Designing a minibinder against chromosomal protein MC1 from Halobacteria

Target sequence: MVREDGKRNFVMLEDGEKTKQFTGEMPRQAALKAARRLDGYESYDSESDAEADPTEIRLLERGTDRVHIYHAWAWEDTAPNTKPGWMKENNVSSVMRGNVSKQRIEHTDT

Starting binder: NKLSKKEKYKEKKKIKKLAKKLDKKLVEYIEDLSDKEFKKEMKKIMKEFIKGLKKFFKKLGEKFTESDEEWVEYLLEEKGDSPNDIANEIVKNL

Predicted complex (target, then binder):
């Protein structure tokens, strides 16, 4: 299902239950947003350490039968140094960084 | 800045148009690629977008710095923003 602004909606599934929603032009963008919501990122201070202990993210694309499966990991770090003048505070640095790896697409029976 | 309001509006529309074109490439051509191929193709999209942003800033009499470039790359690759998201933020605040 494509929103008026061209973005698609994805619902994260946890134990088969719908939980949080994320938007993106494509599934990977939604997965990146979900990765930044992972708990325990403070325990990793590098991507390589975090990548060794990934979390499975399951994203149902609303309006379809597709469930996009990603592995995700997050770690504690700083964003790029100097914030550009065109960025607002709510768009700025997170001490939490994240990345994802595409695994597969599963299809629901319904 | 020497540009009129009308001229600034035209330049803002041009960068938004480029950003939407690049959003379509993300959806139509690269979303199903493997991680390795996706990274390679995304770098091409980033280069095209950054080139367009440099032209946009230059026409407005603004500087586009290495820090601006690094933040655009971070937003695209790690935060999950699209070129259109970034262009809209820039146009709103520049």

All structures and effects described here are computed, not measured, and come from comparing the predicted interfaces of the variants.

1. Is the D23E/E78I variant predicted to gain or lose affinity for the target? It loses a great deal. In the starting design, binder E78 on helix 3 lies against target R97 and forms a salt bridge with it, while D23 on helix 1 sits near the like charge of target E25. Isoleucine cannot pair with arginine, and glutamate at 23 keeps the negative charge on a longer arm. Either could hurt, but the model cannot place this variant reliably, so there are no new contacts to consult. The starting design remains the running best.

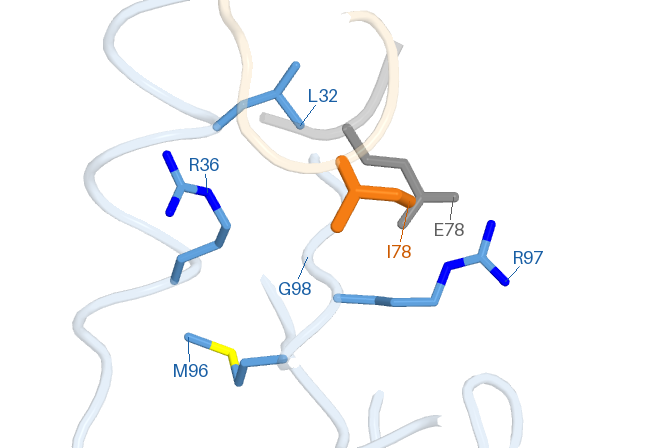
E78I near target R36, M96, R97 and G98, with the old side chain in gray, the new one in orange and target residues in blue. Throughout, dashed lines are the polar contacts of just the one model drawn; the discussion ignores those that don't recur across predictions.

2. Does I45V leave the binder's predicted binding better or worse than that of the running best? Better. Position 45 is on helix 2, and neither isoleucine nor valine keeps up a contact with the target. The difference appears elsewhere, as binder Y74 gains a hydrogen bond to the backbone of target M96. Removing a methyl group may let the helices settle a little differently, though the contacts do not show how. I45V is carried forward.

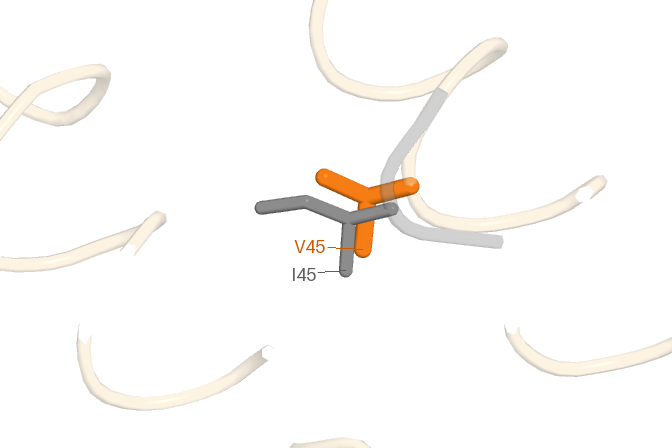
I45V, with no target residue near enough to draw.

3. Could you tell me whether I15L/E66D is expected to lose or gain affinity relative to the running best? Neither, to any clear degree. Binder positions 15, on helix 1, and 66, on helix 3, have no lasting contact with the target before or after. Both substitutions also preserve the chemistry, one hydrophobic and one acidic, which probably explains why so little changes. Neither is kept.

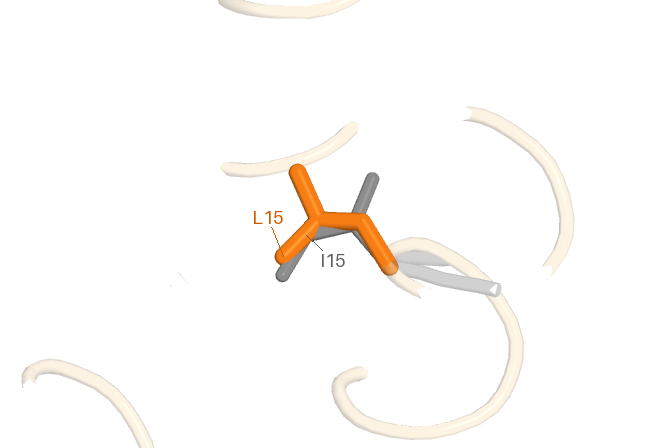
I15L, with no target residue within drawing range.

4. If the binder carried D32E/Y74R, would its modelled binding get stronger? No, it would weaken. Binder Y74 on helix 3 rests on target V95 and hydrogen bonds to the backbone of M96. Arginine gives up both contacts for a salt bridge with target D77, and it presses against target R97, another positive charge. Nearby, binder W71 loses its hold on target A79 and P80. In the binder's loop, the backbone of D32 hydrogen bonds to target K102, whereas E32 only grazes that residue. The new salt bridge apparently cannot repay these losses, though the blame cannot be divided between the substitutions. The running best is unchanged.

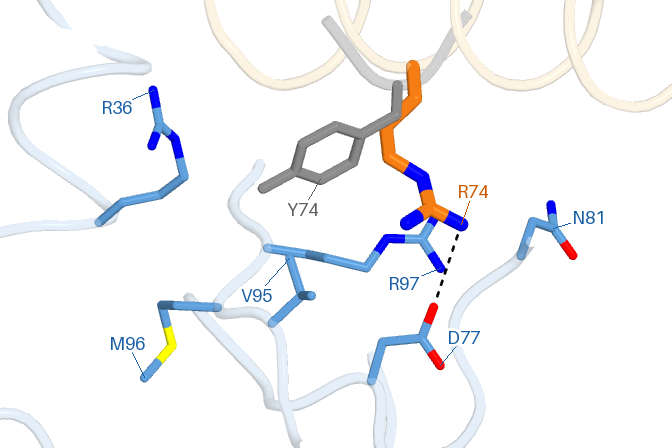
Y74R among target D77, V95, M96 and R97.

5. Weaker or stronger in the prediction: the binder with F38Y/E78N? Stronger. On helix 2, Y38 lies against target M26 and R28 just as phenylalanine did. On helix 3, N78 gives up the salt bridge with target R97 but still rests against it, and forms hydrogen bonds with R97 and the backbone of G98. An amide can both donate and accept hydrogen bonds, which may suit this target strand. A negative charge at 78 is evidently dispensable, although the gain belongs to the pair of substitutions. Both join I45V in the running best.

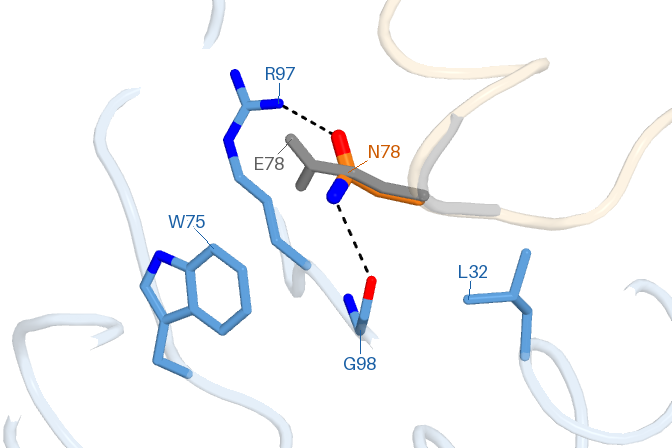
E78N beside target L32, W75, R97 and G98.

6. Does the E31I/K79H variant gain or lose predicted affinity? It loses heavily. Binder E31, in the loop after helix 1, forms a salt bridge with target R8 and lies against M26 and P27. Isoleucine keeps the packing but cannot make the bridge. On helix 3, K79 touches target R36, and histidine there adds hydrogen bonds to R36 and contact with V92. Binder W71 and L75 also pick up target N81 and M87, respectively. With contacts added elsewhere, the lost bridge to R8 is the likeliest cause, but E31I is not tested alone. Both substitutions are dropped.

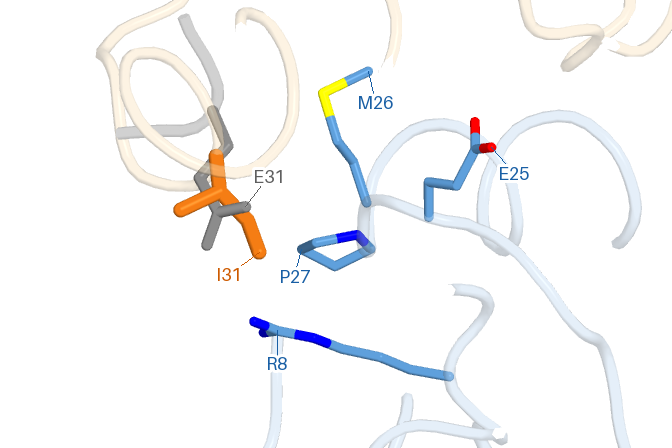
E31I facing target R8, E25, M26 and P27.

7. Is the binder expected to bind better or worse with Y38D than the running best does? Worse. Aspartate forms a salt bridge with target R28, but the ring that covered M26 and R28 is gone. The neighboring binder loop shifts its contacts too: E31 leaves target M26, approaches the like charge of E61 and pairs with R66, while the backbone of L33 bonds to target K102. Since phenylalanine and tyrosine both pack here, the inference is that this site values a broad aromatic face above an extra charge pair. Y38 stays.

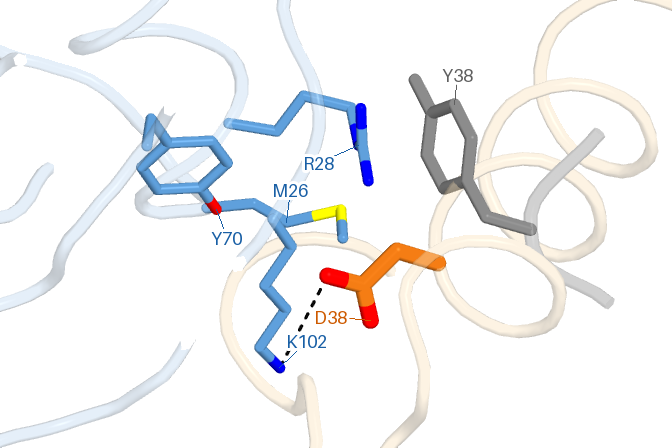
Y38D near target M26, R28, Y70 and K102.

8. Would you say that D81M loses or gains computed affinity relative to the running best? There is no clear gain or loss. Binder position 81 lies in the loop between helices 3 and 4, and both aspartate and methionine merely brush target Q29. Trading a charge for a hydrophobic chain seems to matter little where there is so little to touch. The substitution is not kept.

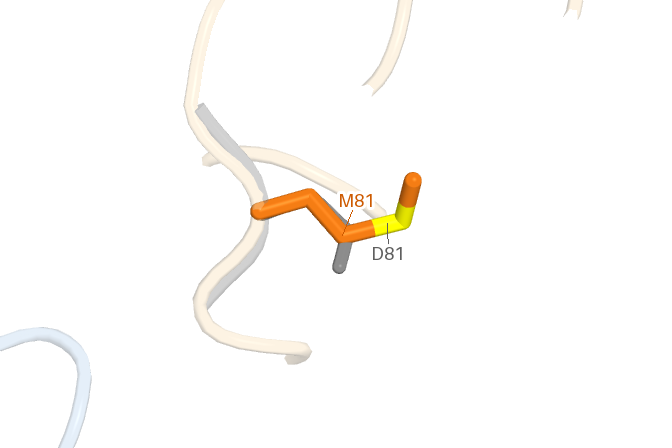
D81M, with no target residue close enough to show.

9. If the binder carried L33F, would its predicted binding strengthen? No, it would weaken instead. Binder L33, in the loop before helix 2, makes only glancing contact with target R28 and K102, and phenylalanine does the same. The contacts therefore do not explain the loss. One possibility is that the bulkier ring disturbs the stretch that positions binder E31, D32 and D35. Leucine is retained.

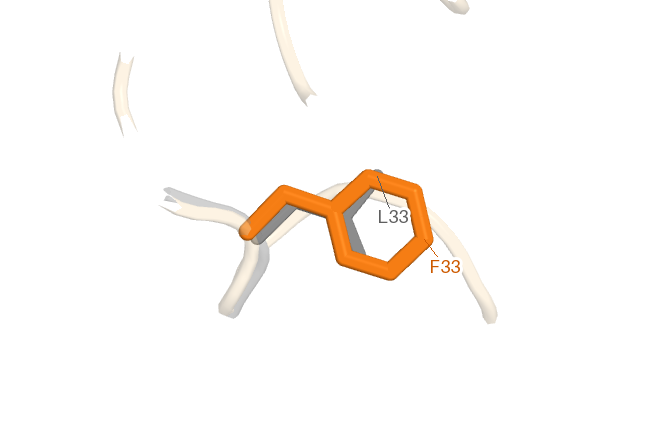
L33F, with no target residue in drawing range.

10. Weaker or stronger, as modelled: the binder with N93S? Neither. Binder N93, at the end of helix 4, hydrogen bonds to the backbone of target W86 and touches W86 and K88. The shorter serine keeps only the packing against W86. A hydrogen bond at an exposed helix end competes with water, which may be why losing it costs so little. The running best keeps N93.

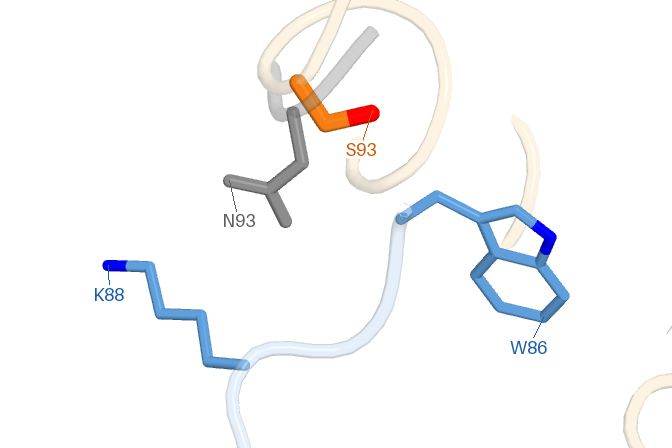
N93S next to target W86 and K88.

11. Is the D35I variant expected to gain or lose affinity? It loses, and by a wide margin. Binder D35, at the start of helix 2, forms a salt bridge with target R28 and hydrogen bonds to S101 and the backbone of K102. Isoleucine rests against target W73 and S101, but its side chain can make none of those polar interactions. A new salt bridge between binder D32 and target K102 does not rescue it. This substitution is made alone, so it is good evidence that the site calls for a polar, probably acidic, side chain. D35 stays.

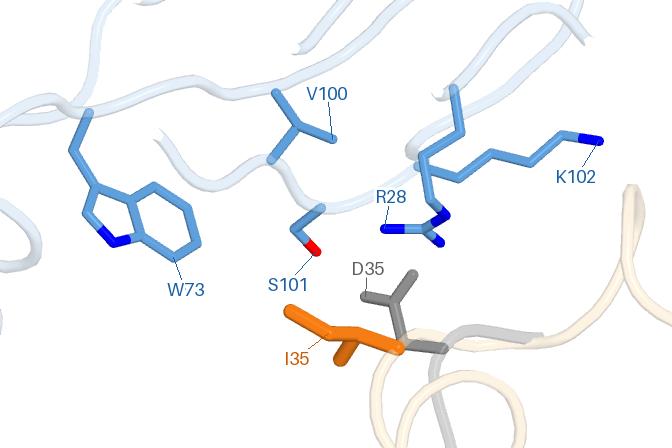
D35I among target R28, W73, S101 and K102.

12. Does V72A make the predicted binding better or worse than that of the running best? Neither; it looks about equal. Binder V72 on helix 3 sits against target W86, which alanine scarcely reaches. Meanwhile, binder L75 gains contact with target M87. That may offset the loss, or valine may simply be a minor member of the group surrounding W86. V72A is not carried forward.

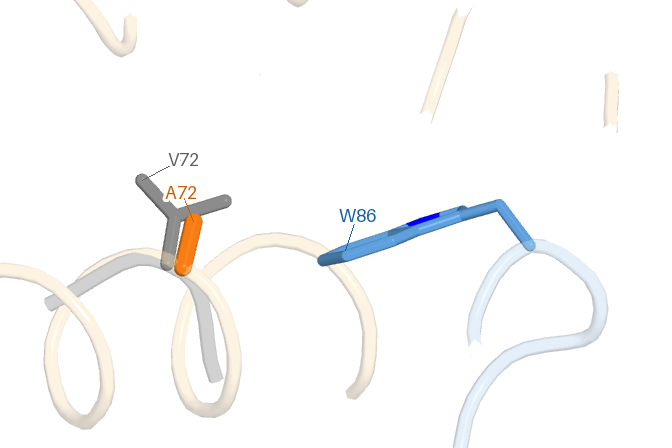
V72A beside target W86.

13. Can you tell me whether S34P is predicted to lose or gain affinity against the running best? It does neither. Binder S34, just before helix 2, only skims target R28, and proline has no lasting target contact. Proline restricts the backbone but is often accommodated near the start of a helix, which may account for the tolerance. The running best is unchanged.

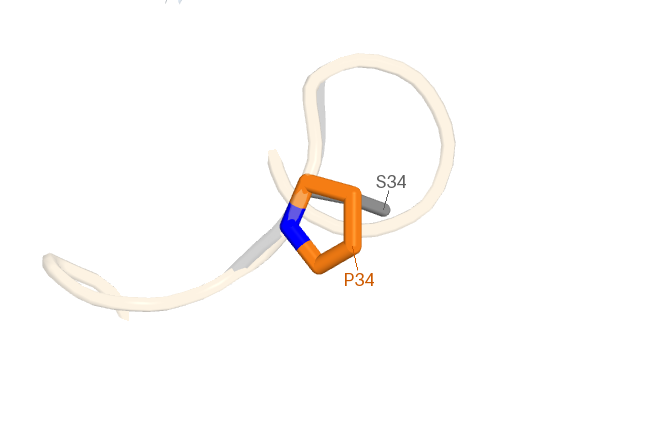
S34P, with no target residue near enough to appear.

14. If the binder carried I50F/L75F, would its computed binding get stronger? Yes, it would. Binder L75 on helix 3 lies against target W86, and phenylalanine spans both W86 and M87. Binder W71 also gains contact with target V92. An aromatic ring is a plausible match for the tryptophan and methionine of this target loop. Position 50, on helix 2, stays clear of the target with either side chain, but it could act through the binder's own packing, so F75 cannot take sole credit. Both substitutions enter the running best.

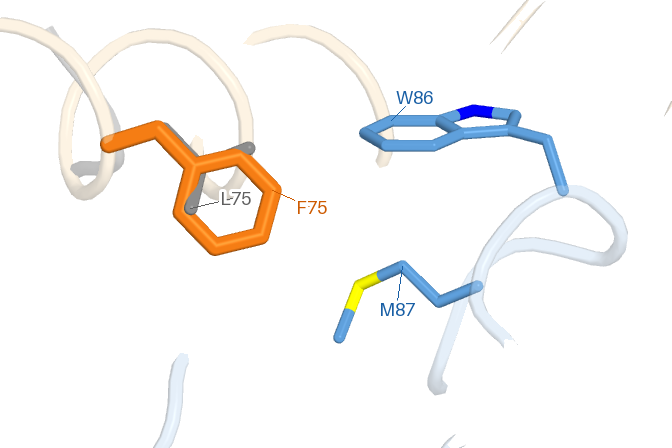
L75F against target W86 and M87.

15. Weaker or stronger, according to the model: the binder with S82D? Weaker. Binder S82, in the loop before helix 4, makes only faint contact with target K7, E25 and Q29. Aspartate forms a salt bridge with K7 but also presses against the negatively charged E25. Binder D68 gains contact with target P84 as well. Repulsion from E25 plausibly outweighs these additions, especially as binder D85 already supplies a partner for K7. S82 stays.

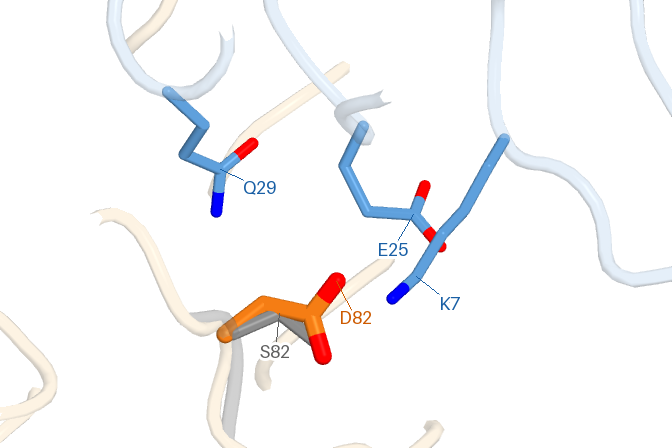
S82D near target K7, E25 and Q29.

16. Does the L26I/D85Y variant gain or lose predicted affinity for the target? It suffers a large loss. In the running best, binder L26 on helix 1 rests on target M26, and D85 on helix 4 forms the salt bridge with target K7. Isoleucine branches closer to the backbone than leucine, and tyrosine replaces the charge with a bulky ring. The model finds no dependable bound arrangement, so the new contacts are unknown and either substitution could be responsible. Both are discarded.

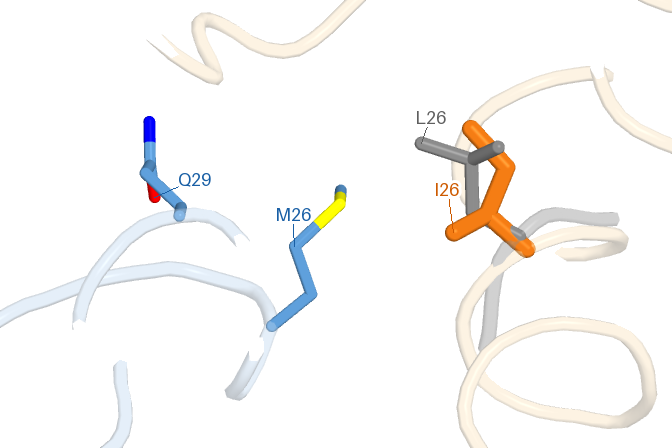
L26I near target M26 and Q29.

The best design overall comes from step 14 and carries F38Y/I45V/I50F/L75F/E78N. It is predicted to bind far better than the starting design, and its interface is modelled with confidence.

Final binder: NKLSKKEKYKEKKKIKKLAKKLDKKLVEYIEDLSDKEYKKEMKKVMKEFFKGLKKFFKKLGEKFTESDEEWVEYFLENKGDSPNDIANEIVKNL

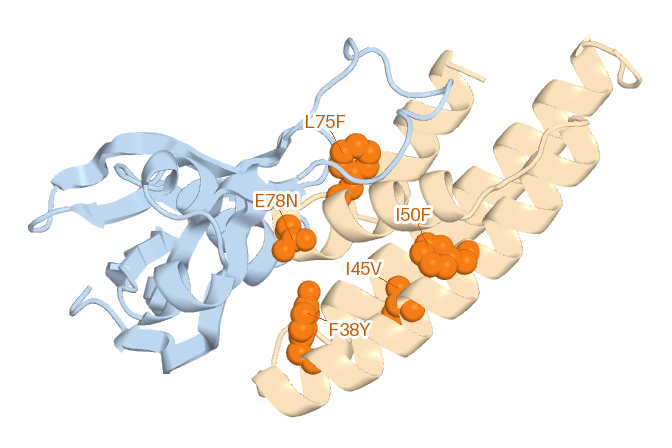
The whole final complex, with the target in pale blue, the binder in pale orange and the side chains that differ from the start as orange spheres.

The predictions favor a binder that combines aromatic packing with well-placed polar groups. The best-supported needs are an aspartate at binder position 35, facing target R28, S101 and K102, and an aromatic ring at 38, covering target M26 and R28. Binder E31 and D85, paired with target R8 and K7, also look worth keeping, although each is replaced only alongside another substitution.

On helix 3, the favored design sets W71 against target A79, P80, P84, M87, V92 and V95, and F75 against target W86 and M87, with binder F57 and I90 also meeting W86. Along the target strand from V95 to G98, it uses Y74 and N78, which both pack and hydrogen bond to the backbone. Away from the interface, valine at binder position 45 helps, while positions 34, 72, 81 and 93 tolerate the substitutions tried.

The predictions argue against a hydrophobic residue at binder position 35, phenylalanine at 33, and an acid at 82 beside target E25. They also discourage trading the ring at 38, and possibly the one at 74, for a charge: in these models, a new salt bridge does not pay when it displaces good packing or brings like charges together.